Engineer: The target is the bacterial ribonuclease VapC: MRALLDVNVLIALHDCEHVHHDRAVEWFDANIEQGWASSPLTQNGCLRVMSQAAYSHPQPLAMLVHMLQSSTAAPWHQLWPDDISILDAAHFRHAHIHSPRQLTDLYLLGLAVQHQGCLVSFDQRMPLSAVHGAEPAHMVIL

The starting binder is a nanobody: QVQLVESGGGLVQPGRSLRLSCAASGYTFNINSAAWYRQAPGKQRELVASIKKDDRITYADSVKGRFTISRDNGKNTVYLQMNSLKPEDTAVYYCNVWGPAYWGQGTQVTVSS

A model of the two together, with the target as the first chain:
């Protein structure tokens, strides 16, 4: 399955001083043949977080843009458009969403299910039941 | 702006050696994690060797014992020493720094008699 990297995994992969950098790189090296994906949401999130002064290793925005341009230009990368809505009951069971913190991760899981891929995250499991068609295989926890 | 330039490829006879270099320019940090990949015509790209921040090294089974990855942070350069080359090693070799963050344009290695 092609792997959609959540914002935190994308950050860890692109920041060599990140505490989880080595875990992210090891997973990527082992799984590059499946391909990976980003969305406009994950790209924007990565740039916003890494360019903030409060980030532990902030970088100039121009450097970060160039870095993501380079990694997303590779033939094993695929852009997945943000073409579903968290509001759509065809994709999401809103009664099963229990915390505002889950919204972005559940959206990304829904996007991965639509593309018959998986979502890769460092975080603990989220409720698969909140996303129509989501199965354990659609989640990879690093 | 970071740029990666691979060099050291070429045409060689089986059993000979090549040393690939990957020089990073515009990079102000140490090279912490690096890898070499290769892609033969009509095949998927494969990992050849990687070196991690803590100096852990991984090799593909097909090259283990013949290839050696190393880095020199003083020169911002990653190397791949390729000994006992076989026709099956014929490919474009790409270096990569920080997982998908930075990639070179590749260098051709051709092993034929």
């Amino acid at each position: 399955m092609r792997a959609l990297l959540d914002v935190n995994v994308l950050i860890a992969l692109h920041d060599c001083e990140h505490v989880h950098h080595d875990r992210a790189v090891e997973w990527f090296d082992a799984n590059i043949e499946q391909g990976w994906a980003s969305s406009p949401l994950t790209q924007n999130g990565c740039l916003r977080v890494m360019s903030q002064a409060a980030y532990s290793h902030p970088q100039p925005l121009a450097m970060l843009v160039h870095m993501l341009q380079s990694s997303t230009a590779a033939p094993w990368h695929q852009l997945w458009p943000d073409d579903i809505s968290i509001l759509d009951a065809a994709h999401f069971r809103h009664a099963h969403i229990h915390s505002p913190r889950q919204l972005t991760d559940l959206y990304l899981l829904g996007l991965a299910v639509q593309h018959q891929g998986c979502l890769v995250s460092f975080d603990q499991r989220m409720p698969l039941s909140a996303v129509h068609g989501a199965e354990p295989a659609h989640m990879v926890i690093l | 702006q970071v740029q990666l330039v691979e060099s050291g490829g070429g045409l060689v006879q089986p059993g000979r050696s090549l040393r690939l270099s990957c020089a990073a320019s515009g990079y102000t940090f140490n090279i912490n994690s690096a890898a070499w990949y290769r892609q033969a015509p009509g095949k998927q790209r494969e990992l050849v060797a990687s070196i991690k921040k803590d100096d852990r090294i991984t090799y593909a089974d097909s090259v283990k014992g013949r290839f050696t990855i190393s880095r020199d942070n003083g020169k911002n350069t990653v190397y791949l020493q390729m000994n006992s080359l076989k026709p099956e090693d014929t490919a474009v070799y790409y270096c990569n720094v920080w997982g998908p963050a930075y990639w070179g344009q590749g260098t051709q290695v051709t092993v034929s008699s």

Numbering runs sequentially along each chain, with no antibody scheme. What is the site like?

Analyst: It is mostly helical. The target offers a hydrophobic patch, including L13, F28, I32, M67 and W76, beside the acidic E17, D22, E26 and D29. The binder's CDR3 and nearby framework cover the patch, while CDR1 and CDR2 face the acids. Every structure and outcome here is a computed prediction, with no lab measurement behind it.

Engineer: How does K53->Y, in CDR2, stack up against the starting design?

Analyst: Behind it in predicted binding. K53 forms a salt bridge with target E17, which neutral tyrosine cannot replace. That may contribute, but the variant has no reliable pose to inspect. K53 stays.

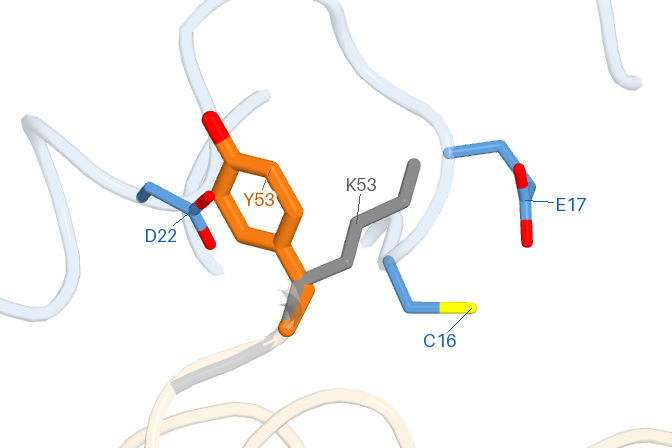
K53->Y is overlaid on the earlier pose near target C16, E17 and D22, with the old side chain gray, the new one orange and target residues blue. Dashes in these pictures mark polar contacts in a single prediction; only those that persist from model to model count as bonds in the text.

Engineer: What happens to binding with Y102->S, in CDR3?

Analyst: It likely goes down. Y102 rests against target M67, and the serine variant cannot be placed with confidence. An aromatic ring suits methionine, and serine is probably too small and polar to cover it.

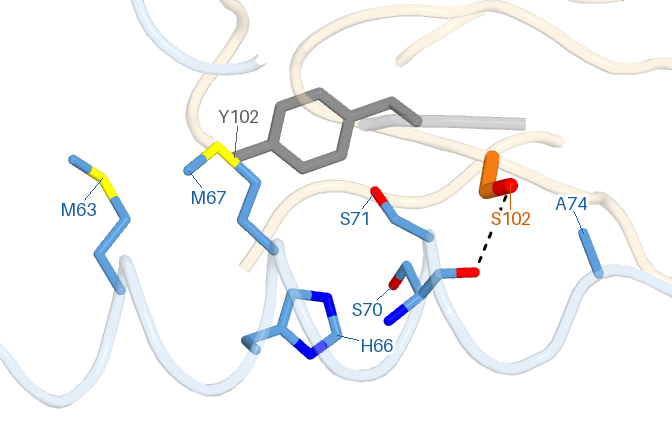
Y102->S is shown with target M63, H66, M67 and S70.

Engineer: How does A101->E, also in CDR3, look for binding?

Analyst: Poor; predicted binding deteriorates. A101 touches target M67 and makes a backbone hydrogen bond to target S70. The glutamate variant's pose is uncertain, but a longer, charged side chain plausibly fits badly in these largely hydrophobic surroundings.

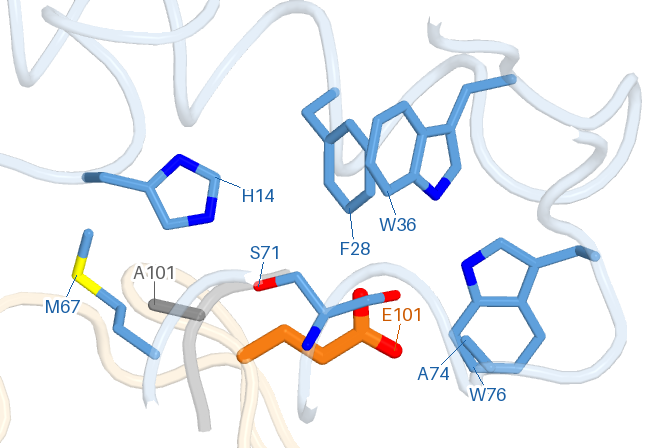
A101->E is shown with target H14, F28, M67 and S71.

Engineer: What is the effect of K52->R, in CDR2, on affinity?

Analyst: Predicted affinity increases, making this the best design so far. K52 lies against target V25 and E26 and pairs with target D29. Arginine keeps the V25 contact and the salt bridge but leaves E26. Its flat, charged tip may engage the carboxylate better, though the contacts alone don't explain the gain.

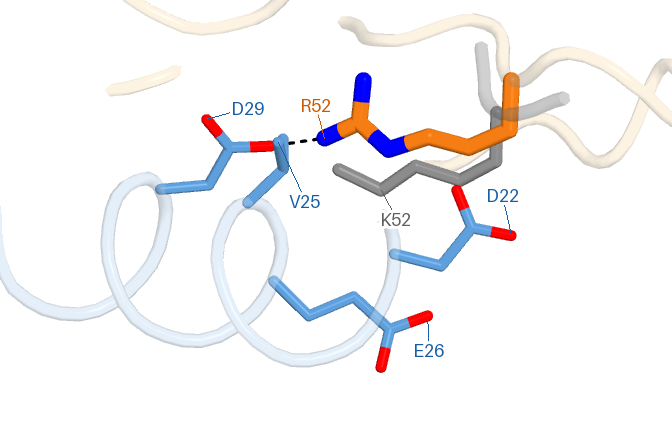
K52->R is shown with target V25, E26 and D29.

Engineer: With G99->I, in CDR3, is binding stronger or weaker?

Analyst: Neither; it is predicted to be about equal. G99 only grazes target L13, H21 and V25, whereas isoleucine nestles against target L13, H14 and F28. The binder also adopts a different pose, which may offset the added hydrophobic contact. G99 stays.

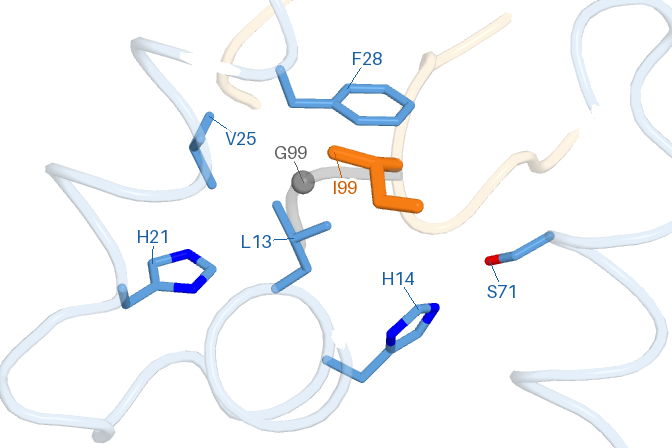
G99->I is shown with target L13, H14 and F28.

Engineer: Does combining F29->L in CDR1 with K53->S and D54->G in CDR2 make binding worse?

Analyst: No, it is predicted to be better, and all three carry forward. Binder positions 29 and 54 make no consistent target contact before or after. S53 gives up the salt bridge to target E17 and just brushes target C16, H21 and D22. Elsewhere, binder S33 gains a hydrogen bond and packing with target H21, and binder W98 meets target M67. Binder Q1 and V2 leave target H66, and binder N32 leaves target C16. Smaller side chains may let the loops settle differently, but no single substitution can take the credit.

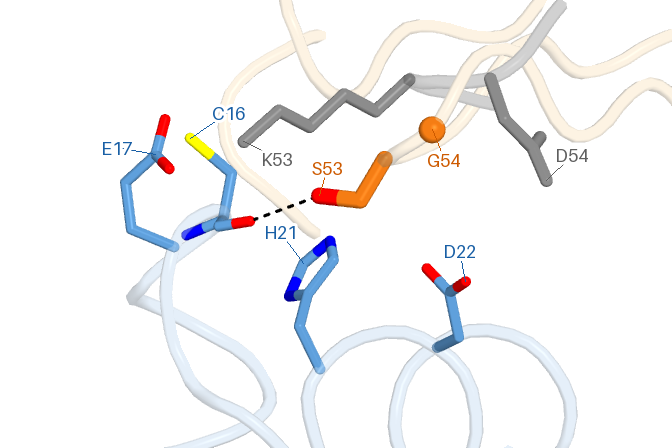
K53->S and D54->G are shown with target C16, E17, H21 and D22.

Engineer: How does S33->G, in CDR1, compare with the best design so far?

Analyst: Far behind in modelled binding. Glycine removes the side chain that touches and hydrogen-bonds to target H21, and no dependable pose emerges. That small hydroxyl may be an important anchor.

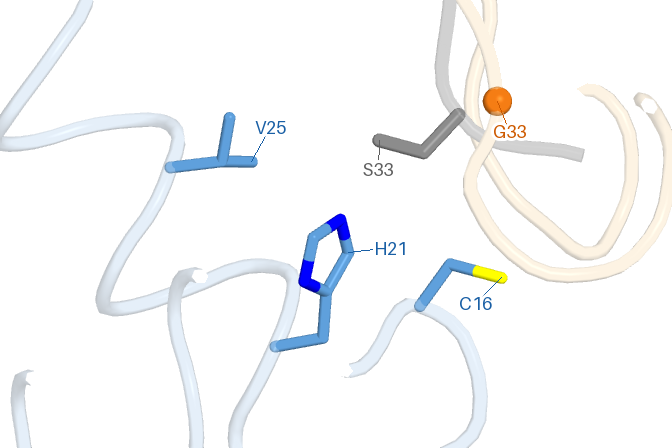
S33->G is overlaid on the earlier pose near target C16, H21 and V25.

Engineer: What happens to binding with N32->Y, also in CDR1?

Analyst: It likely drops. N32 hydrogen-bonds to target E17, while tyrosine finds no lasting partner. Binder Q1 regains target H66, and binder A101 adds a backbone hydrogen bond with target S71, but these apparently fail to compensate.

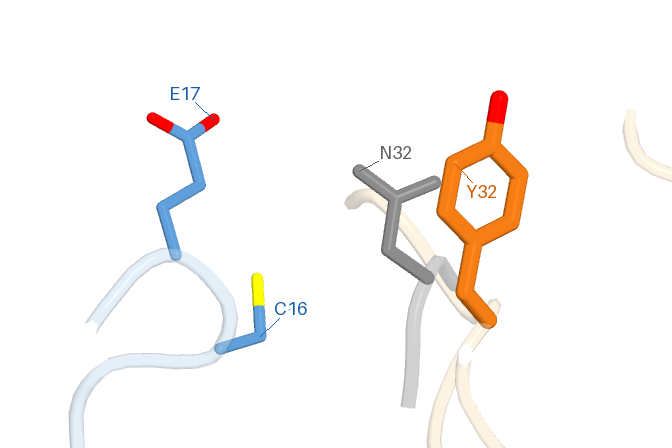
N32->Y is shown with target C16 and E17.

Engineer: How does A101->L, in CDR3, look?

Analyst: Very poor; computed binding falls sharply. Leucine keeps the backbone bond to target S70 and adds contact with target H14 and M67. However, binder P100 loses H14 and binder W98 loses M67, suggesting that the larger side chain crowds out its neighbours.

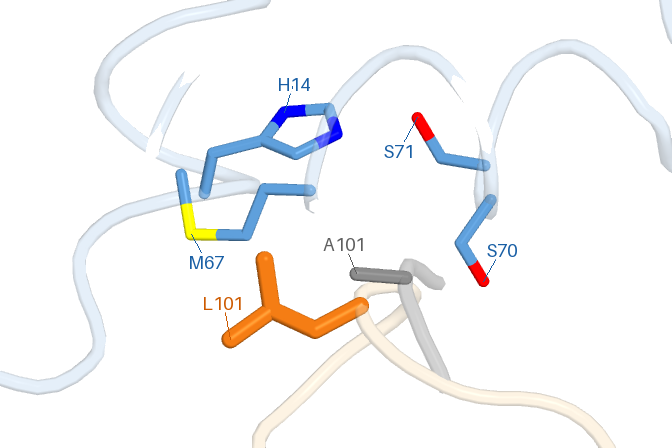
A101->L is shown with target H14, M67, S70 and S71.

Engineer: What does Y102->D, in the same loop, do to affinity?

Analyst: Predicted affinity decreases greatly. Y102 now covers target M67 and S70, and the aspartate variant has no trustworthy pose. As with serine, losing the ring probably hurts, and a carboxylate is a poor partner for methionine.

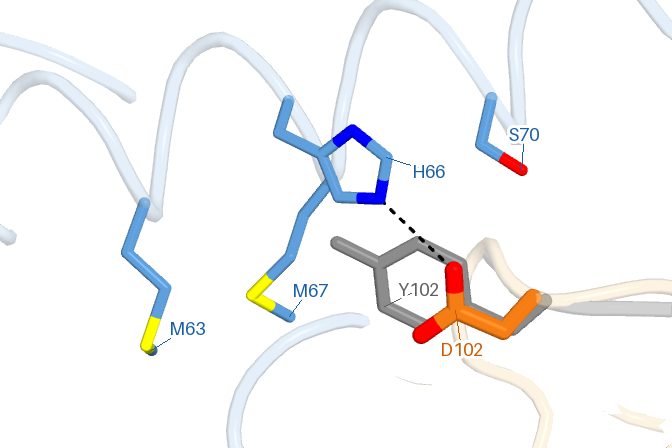
Y102->D is shown with target M63, H66, M67 and S70.

Engineer: Stronger or weaker with S53->V, in CDR2?

Analyst: Weaker, by prediction. Serine skims target C16, H21 and D22. Valine presses against C16, and binder A101 picks up target M67. Despite that extra packing, a branched, nonpolar group may suit this polar edge less well. S53 stays.

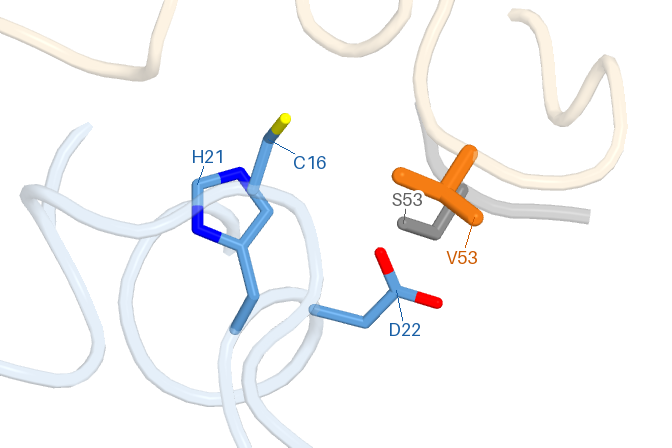
S53->V is shown with target C16, H21 and D22.

Engineer: Is T58->K, in CDR2, worse at binding than the best design so far?

Analyst: No, it is predicted to be better, and it is kept. Threonine has no stable target contact, while lysine lies along target E26 and forms a salt bridge with it. Greater reach toward this acidic helix may help, though this comparison doesn't separate charge from shape.

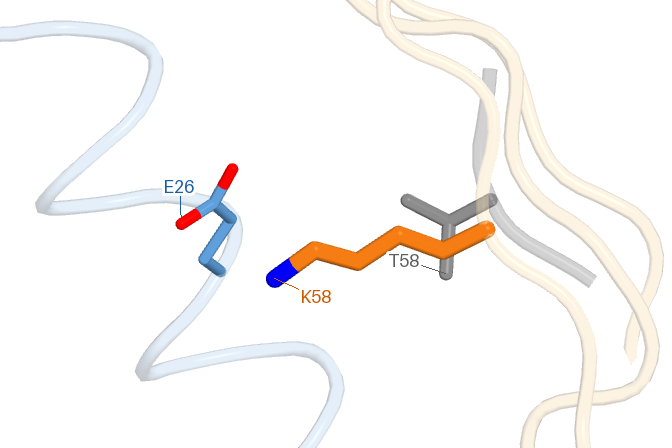
T58->K is shown with target E26.

Engineer: How does a variant with S50->A and K58->R in CDR2, plus G99->E in CDR3, stack up?

Analyst: Behind in predicted binding, so none is kept. Position 50 loses its faint touch on target D29, and R58 pairs with D29 instead of target E26. Position 99 goes from grazing target L13 and V25 to contacting target C16. The pose shifts: binder Y37 trades packing on target D29 for F28, binder Y94 reaches target P75 and W76, and binder S33 loses target H21. That last loss may matter, but the substitutions' effects cannot be separated.

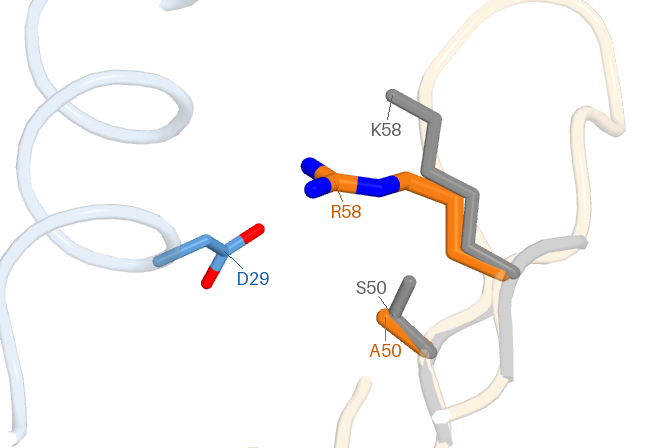
K58->R and S50->A are shown near target D29, with the old binder overlaid on the new pose.

Engineer: What happens to binding with D55->G, in CDR2?

Analyst: It likely goes up, and this becomes the best design so far. D55 has no regular target partner, and glycine only just reaches target D22. Binder G54, however, gains a backbone hydrogen bond to D22, while binder R56 loses its salt bridge there. Removing a negative charge and adding flexibility may let the loop approach the acidic surface.

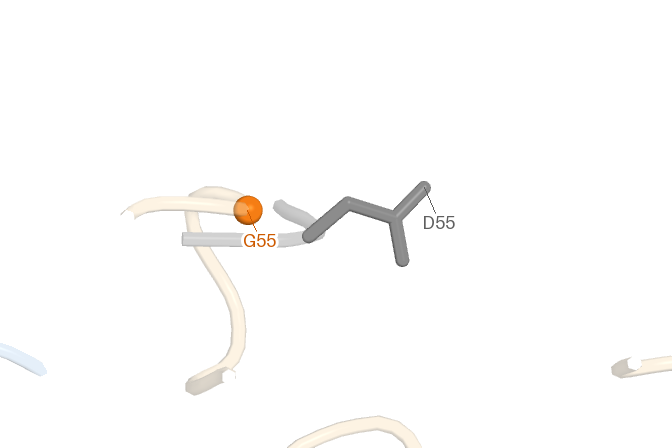
D55->G is shown with no target residue close enough to draw.

Engineer: How does S33->D, in CDR1, look for binding?

Analyst: Poor; it is expected to weaken. Aspartate preserves the hydrogen bond and packing with target H21. Yet binder S53 and G54 lose their backbone bonds to target D22, and binder Y37 loses packing against target D29. An added acid may push the neighbouring loop off this negative surface.

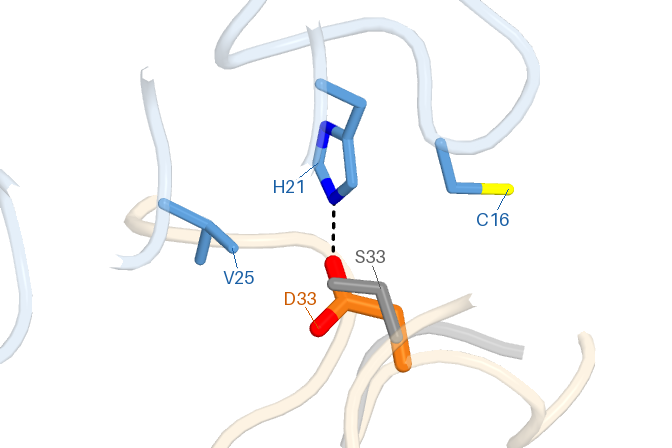
S33->D is shown with target C16, H21 and V25.

Engineer: How does A101->Y, in CDR3, affect affinity?

Analyst: Modelled affinity decreases steeply. Tyrosine contacts target H14, M67 and S71 but gives up alanine's backbone bond to target S70. Binder P100, W98 and G54 also lose contacts with target H14, M63 and D22, respectively. Together with glutamate and leucine, this suggests there is little room here.

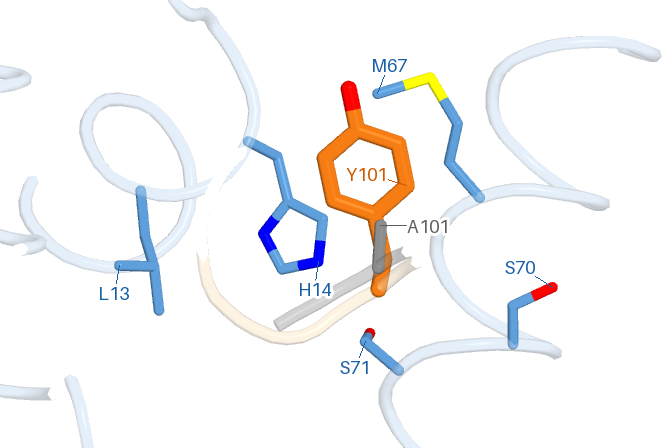
A101->Y is shown with target H14, M67, S70 and S71.

Engineer: Stronger or weaker with K58->N, in CDR2?

Analyst: Neither; predicted binding is about equal, and K58 stays. Asparagine loses the salt bridge and hardly reaches target E26. The charge pair therefore seems dispensable, and the earlier gain may partly reflect replacing the branched threonine.

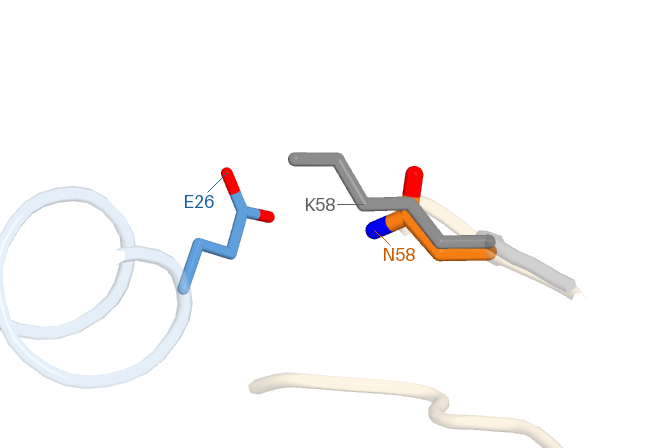
K58->N is shown with target E26.

Engineer: Is S33->N, in CDR1, worse at binding than the best design so far?

Analyst: Yes, far worse in the prediction. Asparagine hydrogen-bonds to target H21 and D22 but lacks serine's packing against H21. Binder S53 loses its bond to the backbone of target C16, and binder W98 leaves target M63, although binder A101 gains target M67. Serine's compact fit seems to matter more than an added hydrogen bond.

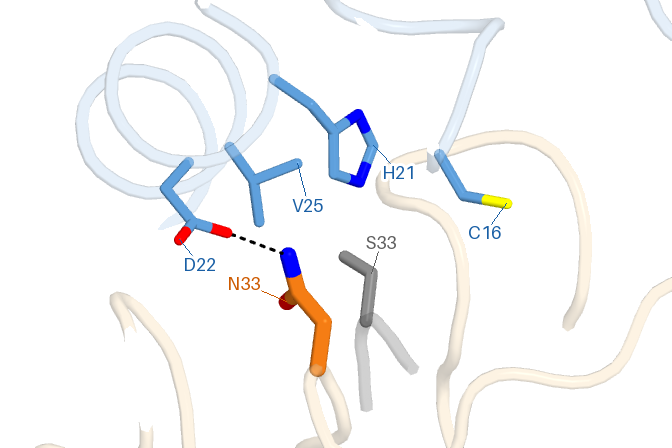
S33->N is shown with target C16, H21, D22 and V25.

Engineer: Which design is best overall?

Analyst: The one carrying F29->L, K52->R, K53->S, D54->G, D55->G and T58->K. It has a confidently modelled interface and is predicted to bind far better than the start. Its sequence is: QVQLVESGGGLVQPGRSLRLSCAASGYTLNINSAAWYRQAPGKQRELVASIRSGGRIKYADSVKGRFTISRDNGKNTVYLQMNSLKPEDTAVYYCNVWGPAYWGQGTQVTVSS

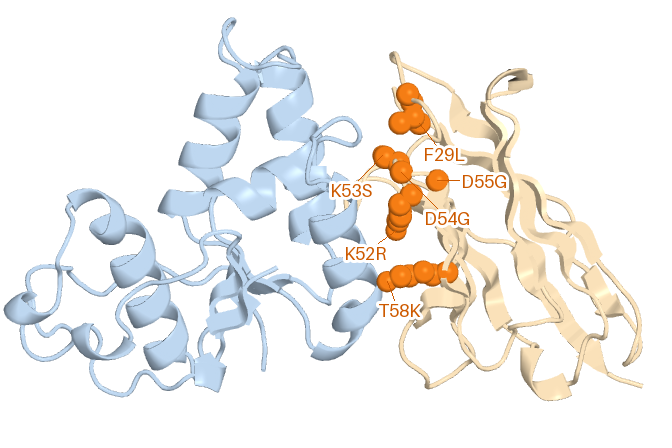
The final complex shows the target in pale blue and the binder in pale orange, with side chains that differ from the start as orange spheres.

Engineer: What does this target want from a binder?

Analyst: Over the hydrophobic patch, the predictions favor an aromatic residue at binder position 102 against target M67, beside a small alanine at 101 whose backbone bonds to target S70. Binder W98, P100 and W103 supply much of the surrounding packing, though no substitution tests them. In CDR1, the predictions favor serine at 33 against target H21, and asparagine over tyrosine at 32.

Along the acidic helix, they favor binder R52 paired with target D29, then small, uncharged residues at 53 to 55 that appear to let the backbone reach target D22. Binder R56 and K58 pair with target E26, although asparagine serves about as well at 58. They disfavor bulk at 101, losing the ring at 102, tyrosine or valine at 53, and an acid at 33 or 55. New contacts tend to be a poor trade when they displace those that neighbouring residues already make.